# Shaping an antibody interface on an HPr family protein

The binder covered two adjoining surfaces of a PTS HPr component family protein from Eubacteriales: a largely hydrophobic helical patch, and a strand region with several polar side chains. It was an antibody Fv of 229 residues. Structures and binding outcomes were all predicted, and nothing was measured.

Target: MSSFPVQLTSVSDIKAFVDAASRLDCDVDVICGRYLVNGKSIMGLFSIDLSEPIRVEVHGSQAQCELFQQAVERFLVH

Starting design: VH: EVQLVESGGGLVQPGGSLRLSCAASGFSISDVAIHWVRQAPGKGLEWVAYILLEIDYTSYADSVKGRFTISADTSKNTAYLQMNSLRAEDTAVYYCARNDILRRPDFYIDYWGQGTLVTVSS VL: DIQMTQSPSSLSASVGDRVTITCRASQSIYSYLAWYQQKPGKAPKLLIYSASNLQSGVPSRFSGSRSGTDFTLTISSLQPEDFATYYCQQTDLAPYTFGQGTKVEIK

Co-folded model of the target and the binder:
């Protein structure tokens, strides 16, 4: 499992994130405030406050976590 | 007052086409997702499609992909379901329905129209 | 697709009975499950959203709960107006599938 912050600022960013999450065969959890949202859900991600970074948890193998982080690298926050 | 009114149902032959309308009042369809849900006579509910206008996103059940198209006209505050290549198994009451997504990912359908009957028969 | 297995398909009950209806999801749907009531010839009506939240205007005898992928609708004391068909719907991922329904009939 890997956990890291992500910033999504546009509809295009949201769609790219969901696409990357949907390619994984493991859970991708998004935490925003009190909500636990499915990272594969366009409706879920569109419905949360994205003005601040969101916390992403990938519940998969090391290879799956690396594949996903590579796909969403431009959205990662340090 | 939130209201959804479906229209355009009727009798159509297999292979035919029909366009359903869902006129909304009391809210803007740009602020919500609009769903179509159908119910064959004596059967359960089956989700068909939704449109999320704000981001121009649509999704369809596999049983209707390639045959049905959901769309909307914001100037008329109306959603549409274009149904092509109709089959007998498409016979159902078609409901349009709203889910309010204002910063709430715990979504649900909070308002339903009264439904419009589509009958596909030779 | 996420399959929702609803049970029982039907039940007979008397006014005042406690009624329990269950839905099981084929995979995790978090708490994203809604319960609807439908009377003959009418559109469905929302009862419960997010597994356990009572919709405004719905009597408090209705409640919902979750245990993992198992979800339960409970009517604590059945009333004459509660004889209807009840559906669960997962609201996590499209296609937003429904359970097959539970018909609650007067005994």
């Amino acid at each position: 499992m890997s956990s890291f912050p992500v910033q999504l600022t546009s509809v295009s960013d949201i769609k790219a994130f969901v696409d990357a999450a949907s390619r994984l065969d493991c859970d991708v959890d998004v935490i925003c405030g009190r909500y636990l949202v499915n990272g594969k859900s366009i409706m879920g991600l569109f419905s949360i406050d994205l003005s601040e970074p969101i916390r992403v948890e990938v519940h998969g193998s090391q290879a799956q976590c690396e594949l996903f982080q590579q796909a969403v690298e431009r959205f990662l926050v340090h | 007052e939130v209201q959804l009114v479906e229209s355009g149902g009727g009798l159509v032959q297999p292979g035919g086409s029909l366009r359903l309308s869902c006129a909304a009042s009391g809210f803007s369809i740009s602020d919500v997702a609009i769903h179509w849900v159908r119910q064959a006579p004596g059967k359960g509910l089956e989700w068909v499609a939704y449109i999320l206008l704000e981001i121009d996103y649509t999704s369809y059940a596999d049983s209707v992909k390639g045959r049905f198209t959901i769309s909307a006209d914001t100037s008329k505050n109306t959603a549409y379901l274009q149904m092509n290549s109709l089959r007998a198994e498409d016979t159902a009451v078609y409901y349009c329905a709203r889910n309010d997504i204002l910063r709430r990912p715990d979504f649900y359908i909070d308002y339903w129209g009264q439904g419009t009957l589509v009958t596909v028969s030779s | 697709d996420i399959q929702m297995t609803q049970s029982p398909s039907s039940l007979s009950a008397s006014v005042g009975d406690r009624v329990t209806i269950t839905c099981r999801a084929s995979q995790s749907i978090y708490s994203y499950l809604a319960w609807y009531q439908q009377k003959p010839g009418k559109a469905p009506k929302l009862l419960i959203y997010s597994a356990s939240n009572l919709q405004s205007g719905v009597p408090s005898r209705f409640s919902g709960s979750r245990s993992g992928t198992d979800f339960t609708l409970t009517i604590s004391s059945l009333q004459p107006e509660d004889f209807a068909t009840y559906y669960c719907q997962q609201t996590d991922l499209a296609p937003y599938t429904f359970g097959q329904g539970t018909k609650v009939e007067i005994k």

H: and L: mark the binder's heavy and light chains, each numbered sequentially rather than by an antibody scheme. Unprefixed residues belong to the target. The starting design served as the first lead.

## 1. H:Y57N/H:R104S/H:P105W

H:Y57 lay against I42, H:R104 made a backbone hydrogen bond with S47, and H:P105 touched Y35, V37 and I48. The mutant ranked far below the start, with no reliable pose. Tryptophan may have crowded the proline's site, but no contacts were available to test this.

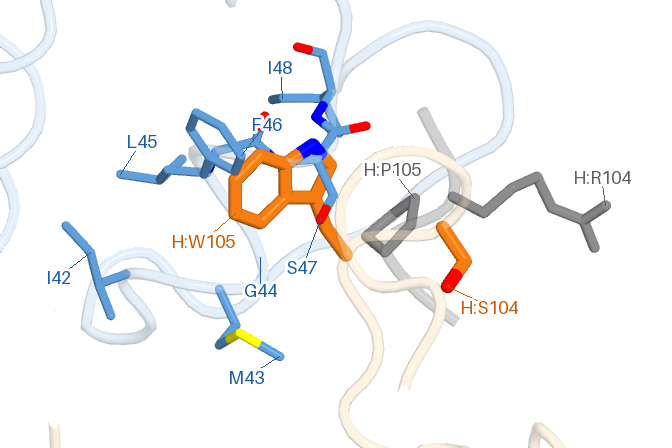
H:P105W and H:R104S overlaid on the earlier pose near F46, S47 and I48, with old side chains gray, new ones orange and target residues blue. Dashes in these pictures mark polar contacts in a single prediction; some don't hold up in repeat predictions, and the text doesn't count them.

## 2. H:V32T/H:N99L/H:R104N

H:V32 had no lasting target contact, H:N99 grazed M43, and H:R104 bonded to the S47 backbone. This combination was a poorer predicted binder. None of the new residues held a steady contact, so losing the S47 bond was a plausible cause.

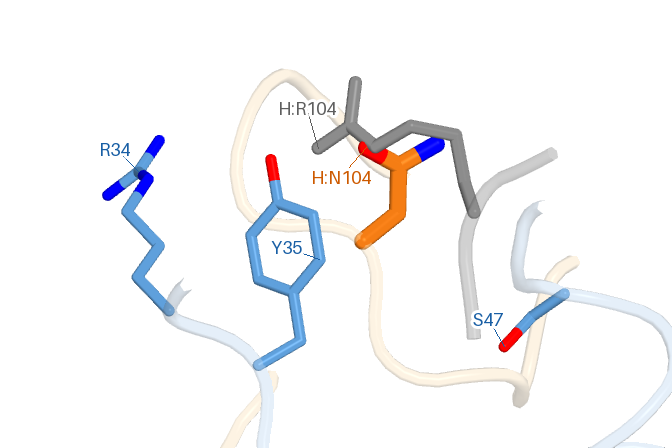
H:R104N beside R34, Y35 and S47.

## 3. H:L52R/H:Y57R/H:R104N

In CDR-H2, H:L52 and H:Y57 covered F46 and I42 respectively, while H:R104 in CDR-H3 held S47. By the model, the mutant was far less likely to bind, and its placement was uncertain. Two arginines probably suited the hydrophobic patch poorly, especially with K15 nearby.

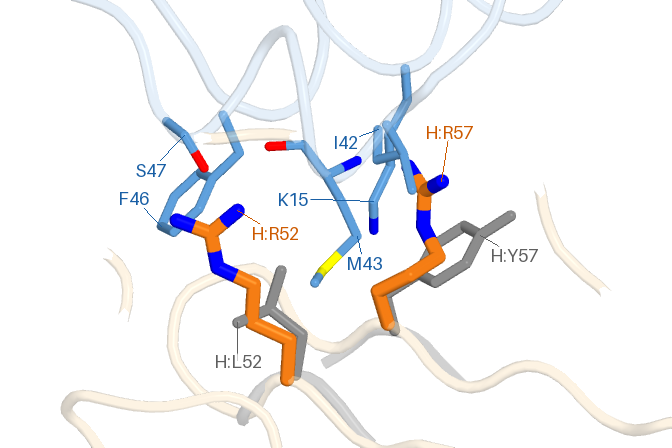
H:Y57R and H:L52R overlaid on the earlier pose near K15, I42 and F46.

## 4. H:R104E/H:P105G/H:F107Y

Within CDR-H3, H:R104 bonded to S47, H:P105 rested on Y35, V37 and I48, and H:F107 met M43. The mutant scored above the start and became the current lead.

H:E104 kept the S47 bond and packed against Y35, H:G105 added its own backbone bond to S47, and H:Y107 covered both M43 and G44. H:I101 also reached S47 and H:R103 bonded to the F46 backbone, although H:Y32's light-chain namesake, L:Y32, lost its bond to L36. Unlike proline, glycine has a backbone NH and bends freely, which may have let the loop settle closer. No mutation was tested alone.

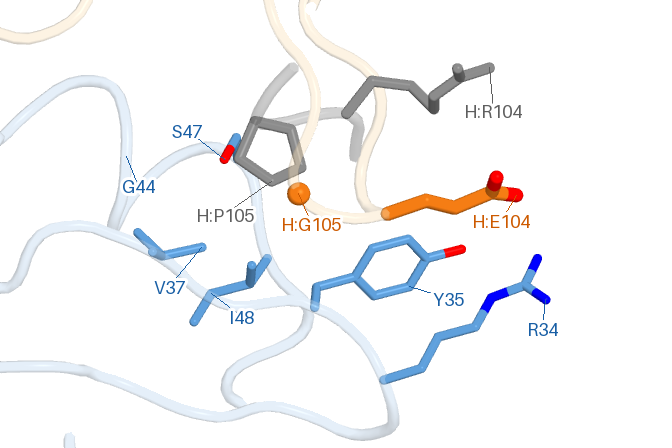
H:P105G and H:R104E near Y35, V37, S47 and I48.

## 5. H:Y57D/H:N99L

H:Y57 packed against I42, and H:N99 only brushed M43. The pair ranked higher and was carried forward.

Both new residues made only marginal contact, while H:L52 gained packing on M43 and H:I101 lost it. Aspartate might have complemented nearby K15, but no salt bridge appeared, and the contacts left the gain unexplained. H:N99L had also been in the poorer mutant 2, a reminder that combinations can hide individual effects.

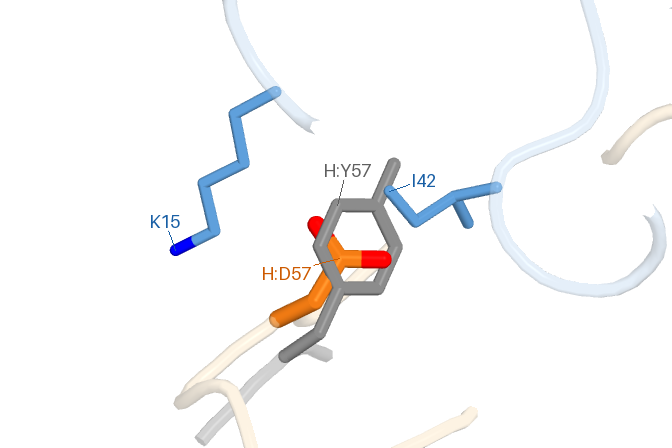
H:Y57D near K15 and I42.

## 6. H:Y107E/L:D92E/L:Y96N

H:Y107 now hydrogen-bonded to S41 besides covering M43 and G44. L:D92 bonded to N38 and, through its backbone, to S41, while L:Y96 skimmed M43. The mutant scored far below the current lead and found no dependable pose. Replacing two aromatic rings near M43 with polar groups probably removed useful hydrophobic cover.

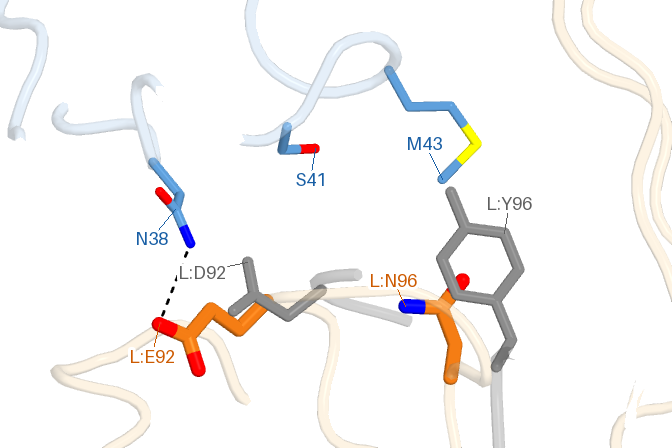
L:D92E and L:Y96N near N38, S41 and M43.

## 7. H:Y50F/H:I55V/L:Y96A

H:Y50 pressed on M43, which L:Y96 touched lightly. H:I55 packed against V11, I42 and F46 and made a backbone bond to K15. These smaller side chains ranked lower.

H:F50 retained M43, but L:A96 lost it. H:V55 kept its bond and added packing on K15, yet no longer reached I42. Although H:L52 picked up I42, the trimmed interface may have fitted less snugly.

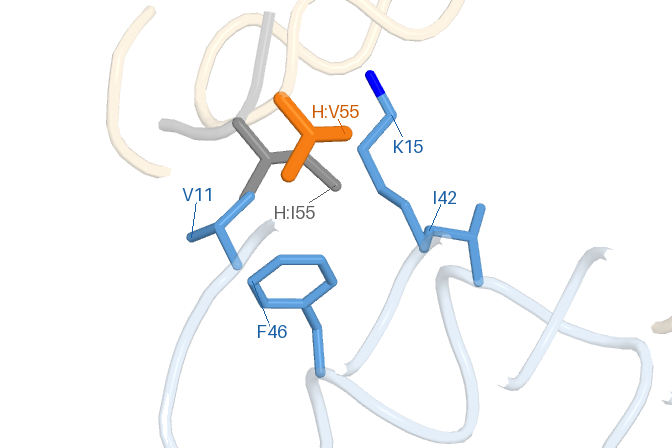
H:I55V among V11, K15, I42 and F46.

## 8. H:A33S/H:E54L/H:L102K

H:A33 touched M43, H:E54 touched F46, and H:L102 grazed S47. The ranking was essentially unchanged, and the current lead stayed. H:S33 and H:L54 kept the same partners, while H:K102 made no steady contact, suggesting that these positions tolerated some change in polarity.

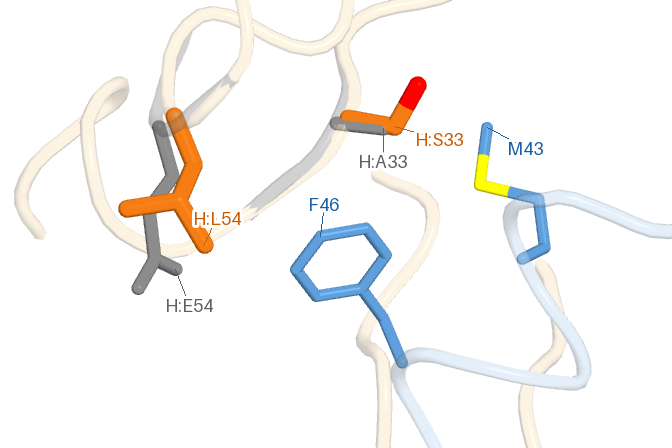
H:E54L and H:A33S beside F46 and M43.

## 9. H:A33V/L:Y30W/L:Y32N

H:A33 sat against M43. L:Y30 hydrogen-bonded to D29 and packed on L36 and N38, while L:Y32 brushed L36 and V37. The result was a much poorer predicted binder.

L:W30 kept the packing but, lacking tyrosine's hydroxyl, lost the D29 bond, and L:N32 lost contact. H:V33 still met M43, yet H:L52, H:E54 and H:R103 lost contacts with M43 or F46. Its extra bulk may have displaced these neighbours.

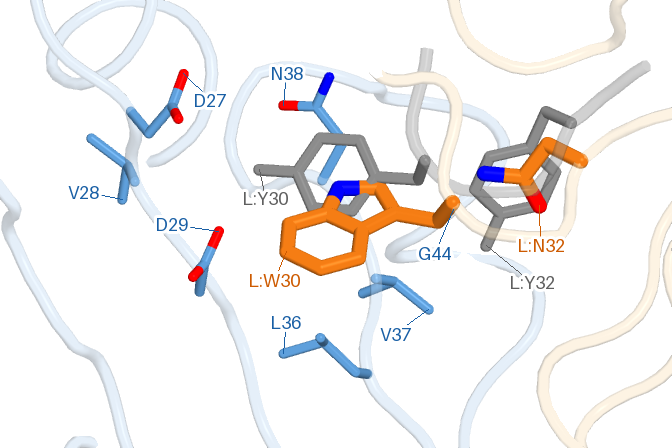
L:Y30W and L:Y32N near D29, L36, V37 and N38.

## 10. H:G105L/L:Y32I/L:D92E

H:G105 bonded to the S47 backbone, L:Y32 grazed L36 and V37, and L:D92 held N38 and S41. The mutant ranked far lower.

H:L105 restored the original proline's packing on Y35, V37 and I48, but its S47 bond vanished, as did the bond from H:R103 to F46. L:I32 made no steady contact, and L:E92 kept the aspartate's partners. Added hydrophobic packing apparently could not replace a close backbone fit.

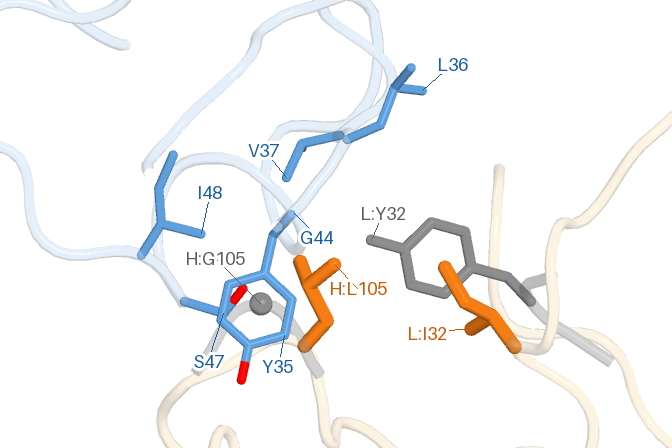
H:G105L and L:Y32I near Y35, L36, V37, S47 and I48.

## 11. H:L52M/H:E54L

H:L52 packed on M43, and H:E54 on F46. This mutant scored level with the current lead and was not kept. H:M52 spanned M43 and F46, but H:L54 lost F46 and H:A33 lost M43, so gains and losses perhaps cancelled.

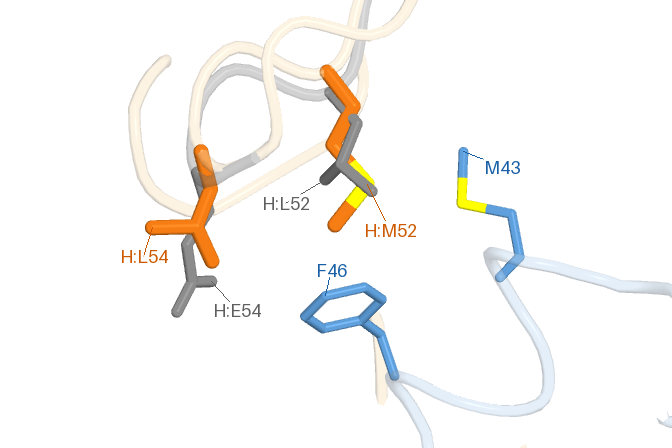
H:L52M and H:E54L beside M43 and F46.

## 12. H:E104V/H:G105D/L:L93Y

H:E104 and H:G105 both bonded to the S47 backbone, with H:E104 also touching Y35. L:L93 lay against K40 and S41. The model judged the mutant much less likely to bind.

H:V104 packed on Y35, S47 and I48, H:D105 only skimmed Y35, and L:Y93 lost K40. Both S47 bonds disappeared, along with contacts from H:I101, H:R103 and H:Y107. As in mutant 10, a side chain at H:105 may have pushed the loop out of position.

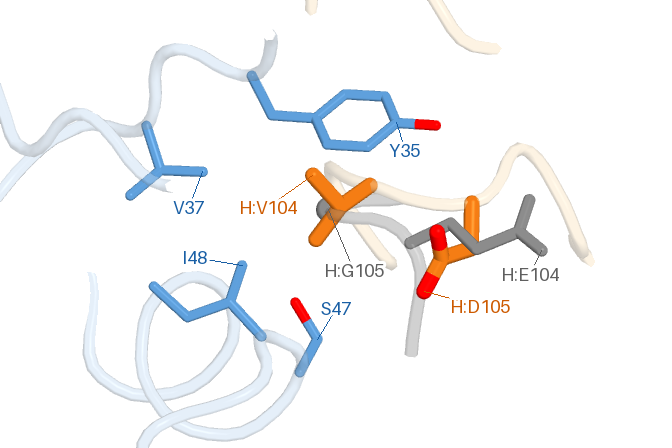
H:E104V and H:G105D near Y35, S47 and I48.

## 13. H:I55P/H:D57Q/H:Y107S

H:I55 engaged V11, K15, I42 and F46, H:D57 brushed I42, and H:Y107 contacted S41, M43 and G44. This set scored far below the current lead, without a trustworthy pose. Proline could have distorted CDR-H2, while serine removed the ring over M43, so two hydrophobic anchors were probably disturbed together.

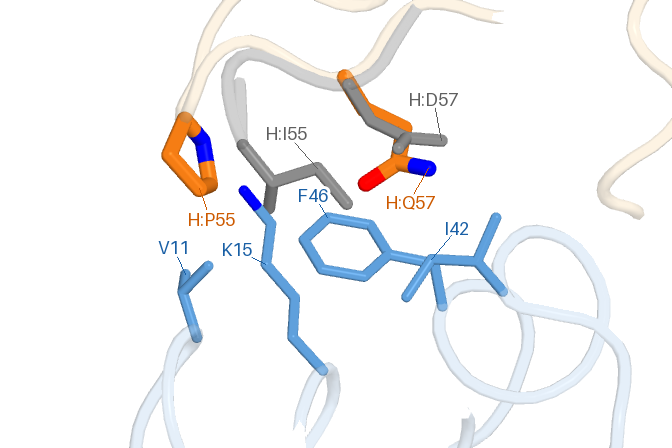
H:I55P and H:D57Q overlaid on the earlier pose near V11, K15, I42 and F46.

## 14. H:L52W/H:D106T/L:S31V

H:L52 packed on M43, H:D106 grazed S47, and L:S31 had no lasting contact. The mutant was a better predicted binder and became the current lead.

H:W52 spread across I42, M43 and F46, whereas H:T106 and L:V31 added no contacts. H:I101 regained M43, H:E104 bonded to Y35, and L:Y30 reached V37, although H:A33, H:E54 and H:R103 lost contacts. The broad indole ring was the likeliest contributor, since it could cover three hydrophobic side chains at once, but it was never tested alone.

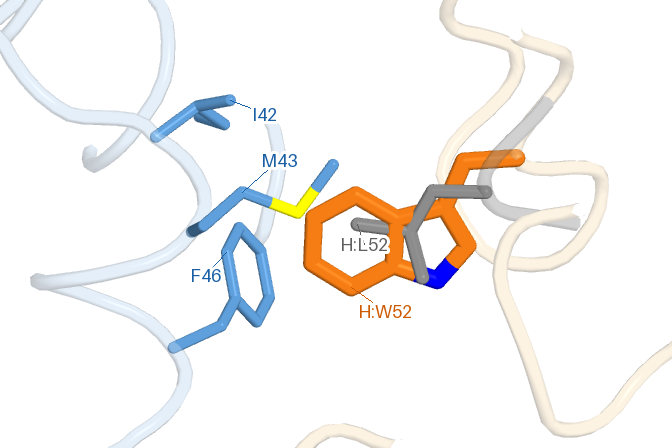
H:L52W against I42, M43 and F46.

## 15. H:Y107H/L:D92N

H:Y107 covered M43 and G44, and L:D92 packed on N38 and bonded to N38 and S41. The pair ranked lower. H:H107 kept only M43, and L:N92 retained both bonds but lost its packing. The smaller, more polar ring may have covered the helix less well, although the lost charge at L:92 could also have mattered.

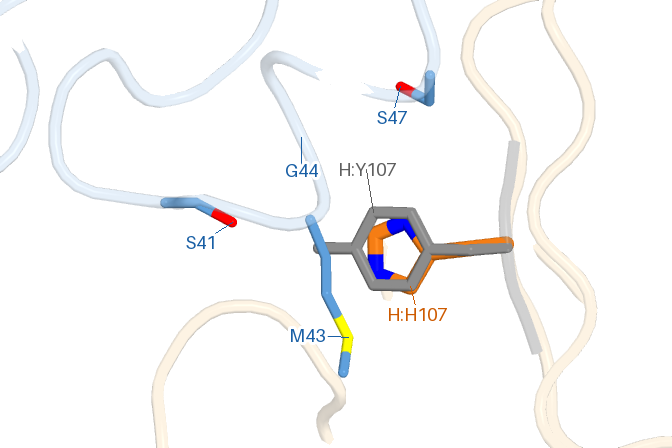
H:Y107H near S41, M43, G44 and S47.

## What this target wanted from a binder

Mutant 14, which carried the mutations of mutants 4 and 5, was the overall best. It ranked far above the start and had a confidently predicted interface.

Final design: VH: EVQLVESGGGLVQPGGSLRLSCAASGFSISDVAIHWVRQAPGKGLEWVAYIWLEIDDTSYADSVKGRFTISADTSKNTAYLQMNSLRAEDTAVYYCARLDILREGTYYIDYWGQGTLVTVSS VL: DIQMTQSPSSLSASVGDRVTITCRASQSIYVYLAWYQQKPGKAPKLLIYSASNLQSGVPSRFSGSRSGTDFTLTISSLQPEDFATYYCQQTDLAPYTFGQGTKVEIK

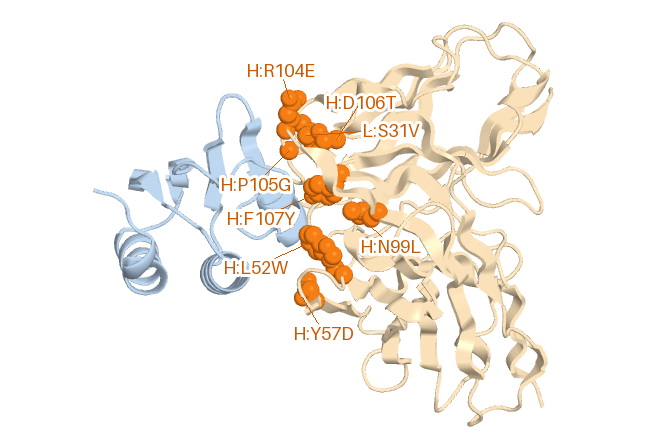
The final complex, with the target pale blue, the binder pale orange and side chains that differ from the start as orange spheres.

The predictions favored broad hydrophobic cover of I42, M43 and F46, supplied by H:Y50, H:W52, H:I101 and H:Y107, with H:I55 extending to V11 and bonding to K15. At S47 they favored backbone pairing through H:E104 and a glycine at H:105. Along the strand region, they favored keeping the L:Y30 hydroxyl for D29 and the short acid L:D92 for N38, with L:L93 against K40 and S41.

They disfavored combinations that put arginines on the hydrophobic patch, replaced H:Y107 with a smaller polar residue, added bulk at H:105 or gave up the S47 backbone bonds. Because every mutant combined mutations, these preferences remained inferences about predicted binding.